The target is the bacterial 3-deoxy-D-manno-octulosonate 8-phosphate phosphatase KdsC.

Target sequence: MNQDWTPEQFAQCARRLKLVLTDCDGVLTDGGVYYSKHGEELKRFNIRDGMAVERLRLLAGIETGIVSGELSPSVARRAEKLQITELHLGSKDKAATVKAILERLNLNSREVAYVGDDVNDLPAFAVVGLTACPGDALSEVKAAAHIVLGRPGGHGVFREFAEMVLKARADAGAL

Starting minibinder sequence: GLSFAEYVRLLRRAYEEADEDPSVHIYIIVDLRGFTEEQRRHLYQIMRALREMGRIHIKDLSQ

Folding the sequences together gives this model.
């Protein structure tokens, strides 16, 4: 929990969520990519994070979206497998991307969370109601996030966030 | 002056307040001297998103 936040404030935000947006590299992956002379070949995803997407959807009615600065076929394939329809690749201005998502889906910023690890995620942090980062995020990102998670990117950190949200909603008895 | 992270949090709070109450107009003065070009670029992206609401008015003393 970052400065000035209480478990009660987290629970209040968690109860309002309808959408969780996440960066891919450094959150759903450890930031590693395998390259060849043909460009990016592979990314490694964590299966526990995949289960988190399903659990948020089935247990809380919360959808997941991906906002990435990269054009990546492997991310697109992963999103397809997880039935993620909010897939935004090649974003050079994540605040603008997130605001467009909010407008199209008729969501208030308080209903949206964003999980990010790098400074290009900070514009997205500014336009959502709940922000989190992996334990190995850059120091500037940790200082700006509401929640600094314990796990590093690519090692179940999205699942960790999802379970915190699910627990907070269950403990509050739902709205 | 505020740190980079403190500006991000300030601008986020301004966005939240304006988003919660459509009648609110917010006036912010920023001074971005001392930040790197990359840091300023990210702050400008945030400030653009805020200005697009039409109710958040930001004056940049470094410009």

All structures and outcomes described here are computed predictions rather than experimental measurements.

The first round combines A5F and A49M. The binder's Ala5, in helix 1, rests against the target's Ala143 and Ala144, while the backbone of Ala49, in helix 2, hydrogen-bonds to the target's Lys99. With both mutations present, the binder's hold is predicted to loosen. The variant cannot be placed reliably on the target. Either larger side chain may crowd the interface, but their effects cannot be separated.

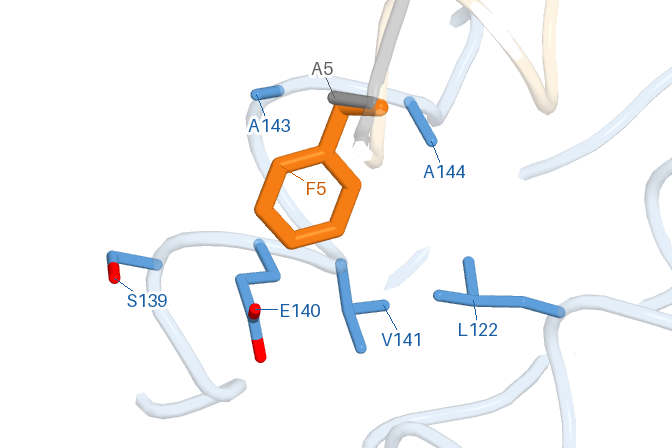
A5F is laid onto the earlier design's pose, with the old side chain in gray, the new one in orange and target residues, including Glu140, Ala143 and Ala144, in blue. Throughout, dashed lines are the polar contacts of just the one model drawn; the description keeps to bonds found in a majority of the models.

Round two, again from the starting design, makes only A49Q, at the alanine bonded to the target's Lys99. In this variant, the modelled association is weaker than in the best design so far. Its binding geometry is also uncertain, though a long polar side chain plausibly fits poorly here.

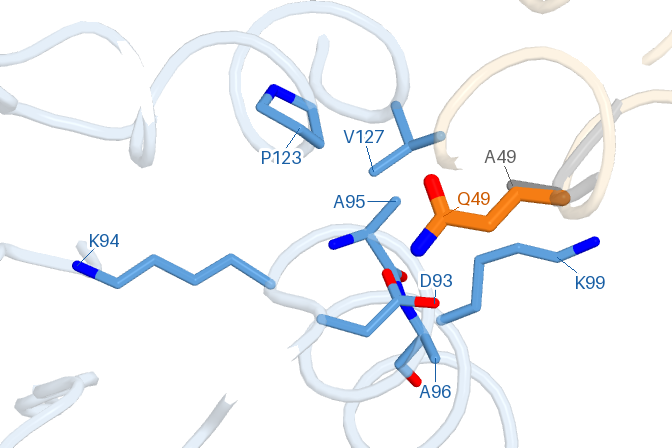
A49Q is laid onto the earlier design's pose near target residues Ala95, Ala96, Lys99 and Val127.

Round three pairs E38V and R48Y in helix 2. Glu38 only grazes the target's Val119, whereas Arg48 forms a salt bridge with the target's Asp93. The binding prediction is essentially no change. Val38 stays marginal, Tyr48 finds no lasting partner, and the binder's Arg12 loses its hydrogen bond to the target's Thr131. The salt bridge appears dispensable, but neither mutation is kept.

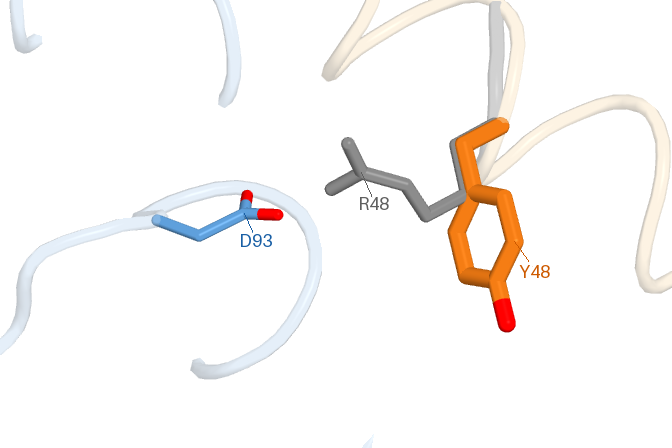
R48Y is shown with the target's Asp93.

Round four makes Y15F and A49V. Tyr15, in helix 1, lies against the target's Lys99, Ser109 and Val127, and Ala49 offers its backbone bond to the same lysine. When these mutations are introduced, the computed complex is tighter, and both are carried forward. Phe15 keeps the tyrosine's neighbours, and Val49 packs against the target's Ala95 and Lys99. Compact nonpolar packing may outweigh what is lost, namely the binder's Glu52 salt bridge to Lys99 and its Arg12 contacts with the target's Phe125 and Thr131. Neither mutation can be credited alone.

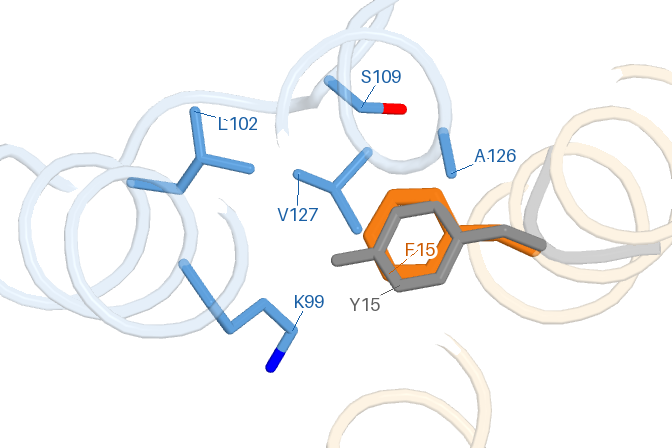
Y15F is shown among target residues Lys99, Leu102, Ser109 and Val127.

Round five joins A5F with D19Q, both in helix 1. Ala5 sits against the target's Ala143 and Ala144, and Asp19 hydrogen-bonds to Asn108 and Ser109 of the target. The expected effect on affinity is strongly detrimental. No dependable pose emerges, so crowding at position 5 and disrupted hydrogen bonding at position 19 remain conjectures.

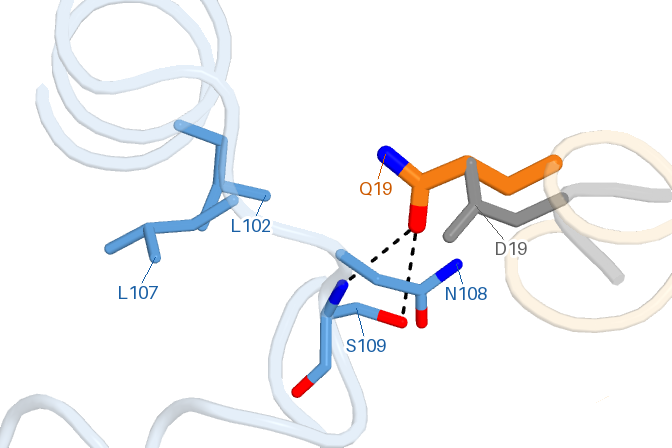
D19Q is shown with target residues Leu107, Asn108 and Ser109.

Round six makes L11I at a helix 1 leucine that has no persistent contact with the target. In this variant, recognition is predicted to be poorer. Ile11 merely brushes the target's Ala126, which does not explain the result. The lower helix propensity of a β-branched residue may contribute.

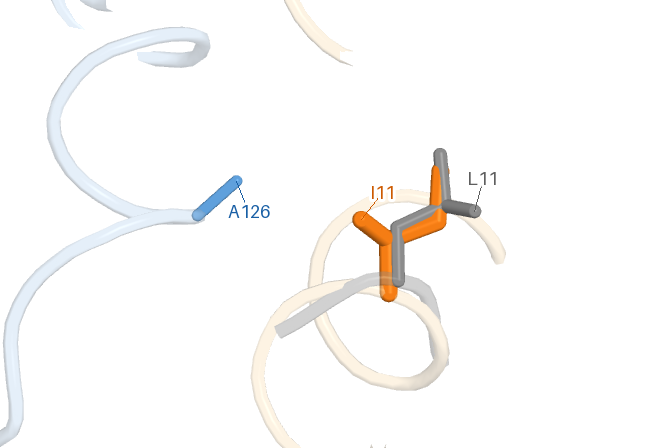
L11I is shown beside the target's Ala126.

Round seven tests A5L, enlarging the alanine that meets the target's Ala143 and Ala144. With leucine present, the binder's grip is expected to slacken. Leu5 contacts the target's Glu140 instead of those alanines, and the binder's Gln39 loses its hydrogen bond to that glutamate. The helices seem to approach too closely here for a bulky side chain, consistent with both variants containing A5F.

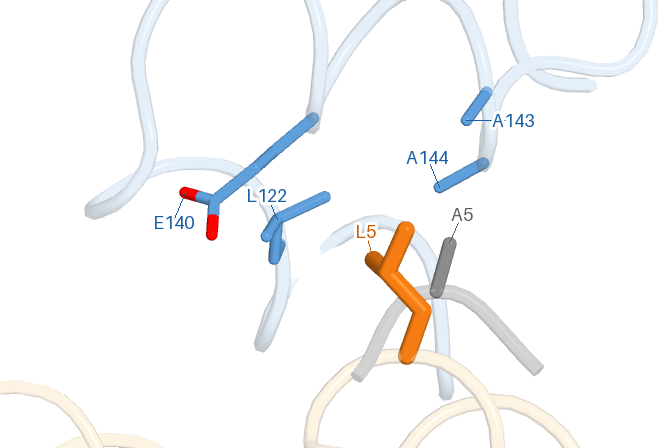
A5L is shown with target residues Glu140, Ala143 and Ala144.

Round eight combines R12Y and F15K in helix 1. Arg12 lies against the target's Ala126 and His146, hydrogen-bonding to that histidine and the Ala144 backbone, while Phe15 covers the target's Lys99, Ser109 and Val127. Modelled binding is far weaker than in the best design so far, and no trustworthy arrangement is found. Removing arginine's hydrogen-bond donors could be responsible, as could placing a positive charge beside Lys99.

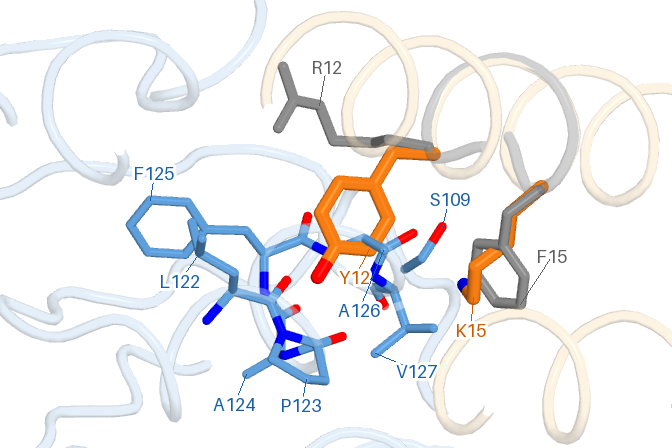
R12Y and F15K are laid onto the earlier design's pose near target residues Ser109, Phe125, Ala126 and Val127.

Round nine makes E16T in helix 1, where the glutamate skims the target's loop residues Val128 and Gly129. The binding prediction is a large gain, and the mutation is kept. Thr16 packs against the target's Arg110. Nearby in the binder, Arg12 regains its hydrogen bond to target Thr131, Phe15 reaches target Leu102, and Asp19 adds a backbone hydrogen bond to target Asn108. A shorter, uncharged side chain probably lets this stretch of helix seat better.

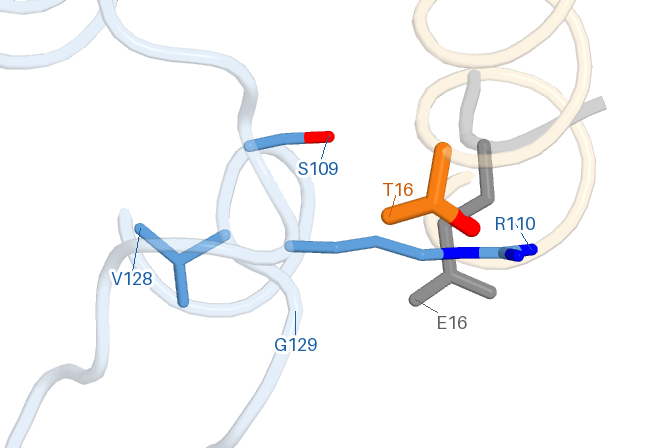
E16T is shown with target residues Arg110, Val128 and Gly129.

Round ten tries H42I in helix 2, where the histidine rests on the target's Val119 and Pro123. When isoleucine is introduced, the predicted complex is about as tight as before, and the mutation is set aside. Ile42 has the same partners. The binder's Val49 gains contact with target Ala96, but its Glu20 loses packing against target Arg110 and its Gln45 loses a hydrogen bond to the target's Lys92 backbone. These shifts may cancel.

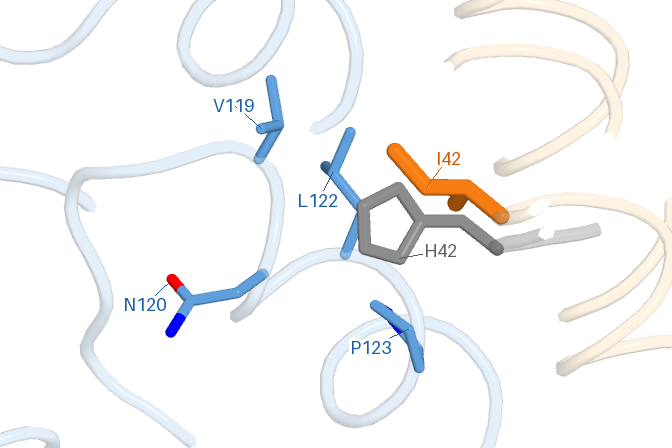
H42I is shown with target residues Val119, Asn120 and Pro123.

Round eleven makes F4L together with H42I. Phe4, in helix 1, touches the target's Leu122 and Glu140, and His42 touches the target's Val119 and Pro123. The computed effect on affinity is beneficial, and both mutations are retained. Leu4 contacts only Leu122, Ile42 keeps the histidine's partners, and the binder's Gln45 and Val49 gain packing against target Pro123 and Ala96, respectively. Since H42I alone is neutral, F4L appears to make the difference, by itself or in concert with Ile42, perhaps because a smaller side chain fits this nonpolar patch better.

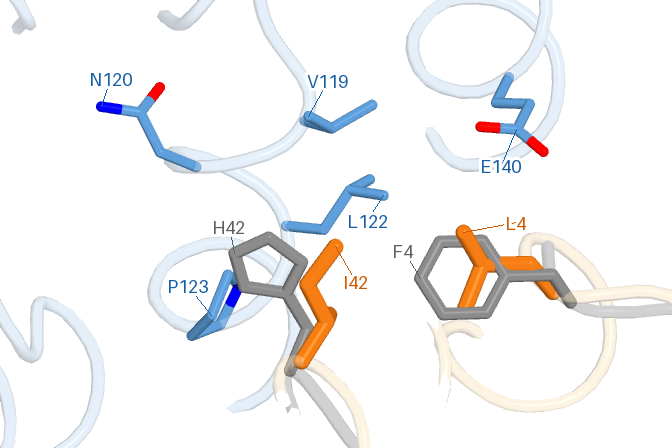
H42I and F4L are shown with target residues Val119, Leu122, Pro123 and Glu140.

Round twelve pairs T16E with I46L. Thr16 now lightly touches the target's Ser109, Arg110, Val128 and Gly129, while Ile46, in helix 2, packs against the target's Pro123 and Ala126. With these mutations present, the binder's hold is predicted to loosen greatly. Leu46 keeps the same partners and Glu16 grazes the loop, but the binder's Arg9 loses packing against target Ala144 and its Arg12 separates from target Thr131. This mirrors round nine and points to the glutamate, although Leu46 may share responsibility.

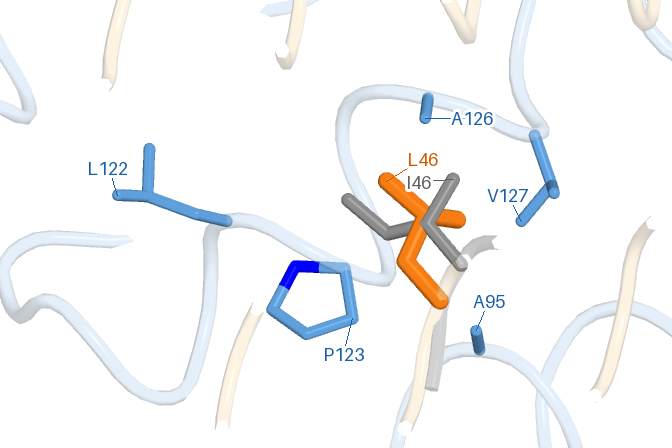
I46L is shown among target residues Ala95, Pro123, Ala126 and Val127.

Round thirteen makes R12W and E20Y in helix 1. Arg12 hydrogen-bonds to the target's Thr131, His146 and Ala144 backbone, and Glu20 forms salt bridges with the target's Arg16 and Arg110. The modelled association is much weaker than in the best design so far. Trp12 packs against the target's Trp5, Ala126 and His146 and bonds to its Val128 backbone, while Tyr20 simply leans on Arg110. The binder's Asp19 also loses its backbone bond to target Asn108. Aromatic packing seems a poor substitute for the lost polar interactions, though neither mutation is isolated.

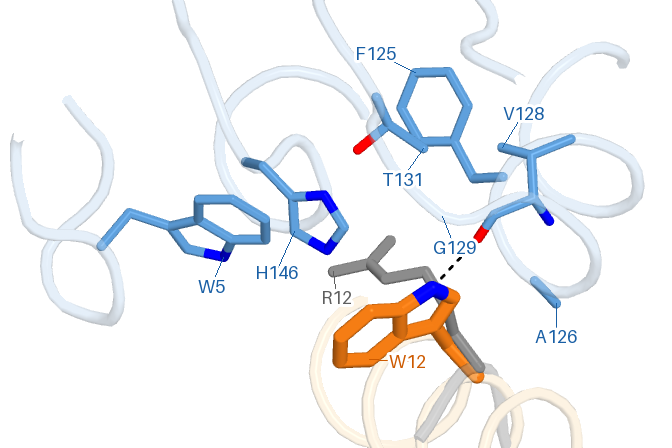
R12W is shown with target residues Trp5, Ala126, Val128, Thr131 and His146.

Round fourteen tests D19L, replacing the aspartate that hydrogen-bonds to the target's Asn108 and Ser109, including the serine's backbone. Recognition of the target is expected to be far poorer. Leu19 touches both residues without bonding to them, and the binder also loses the Arg12 hydrogen bond to target Thr131 and the Glu20 salt bridge to target Arg16. This site, where a target loop enters a helix, probably needs a short hydrogen-bond acceptor.

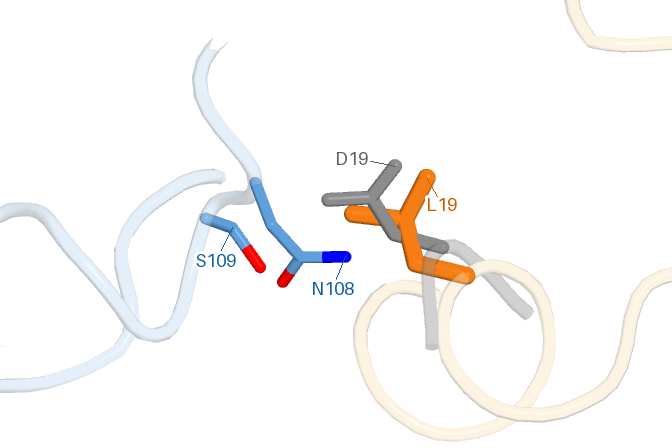
D19L is shown with the target's Asn108 and Ser109.

Round fifteen combines R9M and L50Y. Arg9, in helix 1, bonds to the target's Ala143 backbone and lies against its Ala144, while Leu50, in helix 2, just reaches the target's Val127. The binding prediction is a large loss. Met9 retains the packing without the hydrogen bond, and Tyr50 bonds to the target's Ala126 backbone. The cost could come from the missing arginine, the tyrosine's bulk, or both.

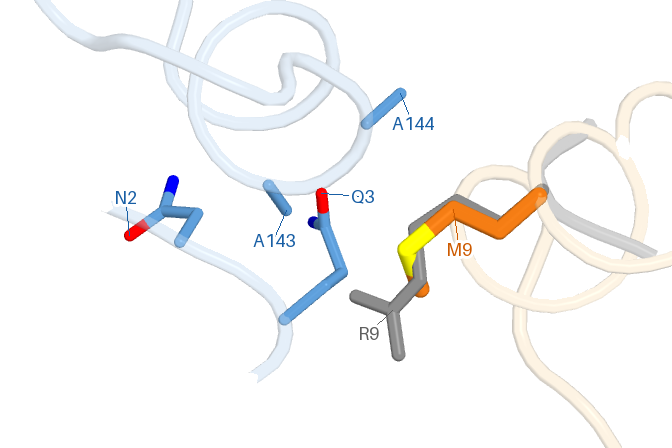
R9M is shown with target residues Asn2, Ala143 and Ala144.

Round sixteen makes V49F at the valine nestled against the target's Ala95, Ala96 and Lys99. When phenylalanine is introduced, the computed complex is far weaker. Phe49 trades Ala96 for the target's Val127. Although the binder's Glu52 regains its salt bridge to Lys99, its Phe15 loses target Lys99 and Leu102, and its Arg12 loses packing against target Thr131. The ring is probably too large, displacing neighbours on helix 1.

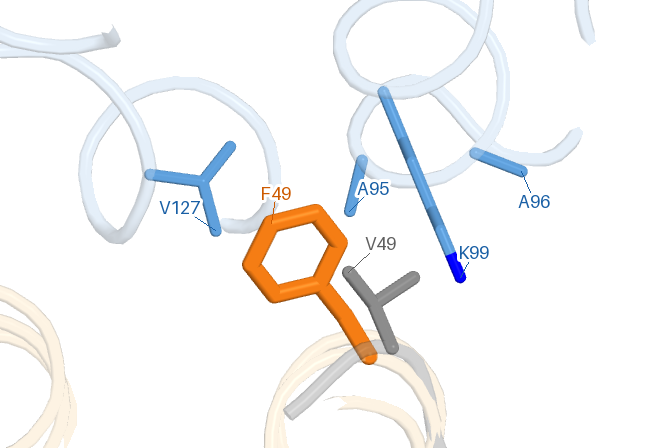
V49F is shown among target residues Ala95, Ala96, Lys99 and Val127.

Round seventeen joins R12M with D19H. Arg12 bonds to the target's Thr131, Ala144 and His146, and Asp19 to the target's Asn108 and Ser109. The expected effect on affinity is severely detrimental. Met12 packs against the target's Phe125, Ala126 and His146 without hydrogen bonds, while His19 touches Asn108 and bonds only to the Ser109 backbone. Elsewhere in the binder, Arg9 engages target Asn2 and Asp4, Thr16 meets target Arg110, and Val8 leaves target Ala144. The added contacts apparently cannot offset the depleted hydrogen bonding at the mutated positions.

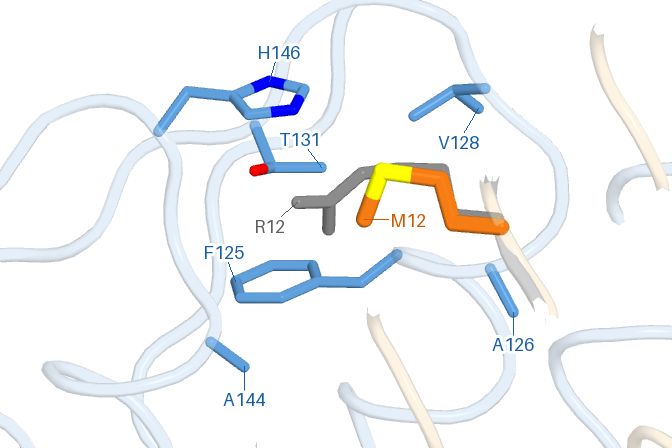
R12M is shown with target residues Phe125, Ala126, Thr131 and His146.

The best design overall comes from round eleven. It carries F4L, Y15F, E16T, H42I and A49V, and is predicted to bind far better than the starting design.

Final sequence: GLSLAEYVRLLRRAFTEADEDPSVHIYIIVDLRGFTEEQRRILYQIMRVLREMGRIHIKDLSQ

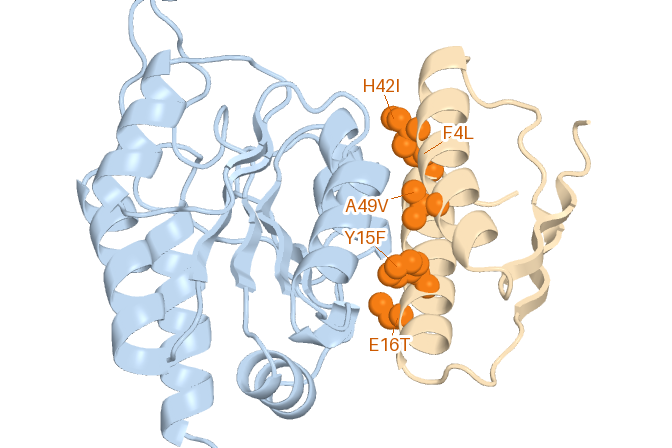
The whole final complex is shown with the target in pale blue, the binder in pale orange and the side chains that differ from the start as orange spheres.

Against KdsC, the predictions favor a binder with polar anchors on helix 1 and closely fitted nonpolar side chains on both helices. The apparent anchors are Arg12, bonded to the target's Thr131, His146 and Ala144 backbone, and Asp19, bonded to the target's Asn108 and Ser109. The binder's Arg9 and Glu20 seem to support them, although only Asp19 among these is tested alone. The favored packing places the binder's Leu4 and Val8 against target Leu122, its Phe15 between target Lys99, Leu102 and Val127, and its Ile42 and Ile46 around target Pro123. Histidine also serves at position 42 in the background tested, and the Arg48 salt bridge seems optional.

The predictions also favor small side chains where space appears limited: alanine at binder position 5, threonine at 16 and valine at 49. They disfavor bulk at 5, isoleucine at 11, glutamate at 16, long or aromatic residues at 49, and exchanging the anchors' hydrogen bonds for nonpolar contact.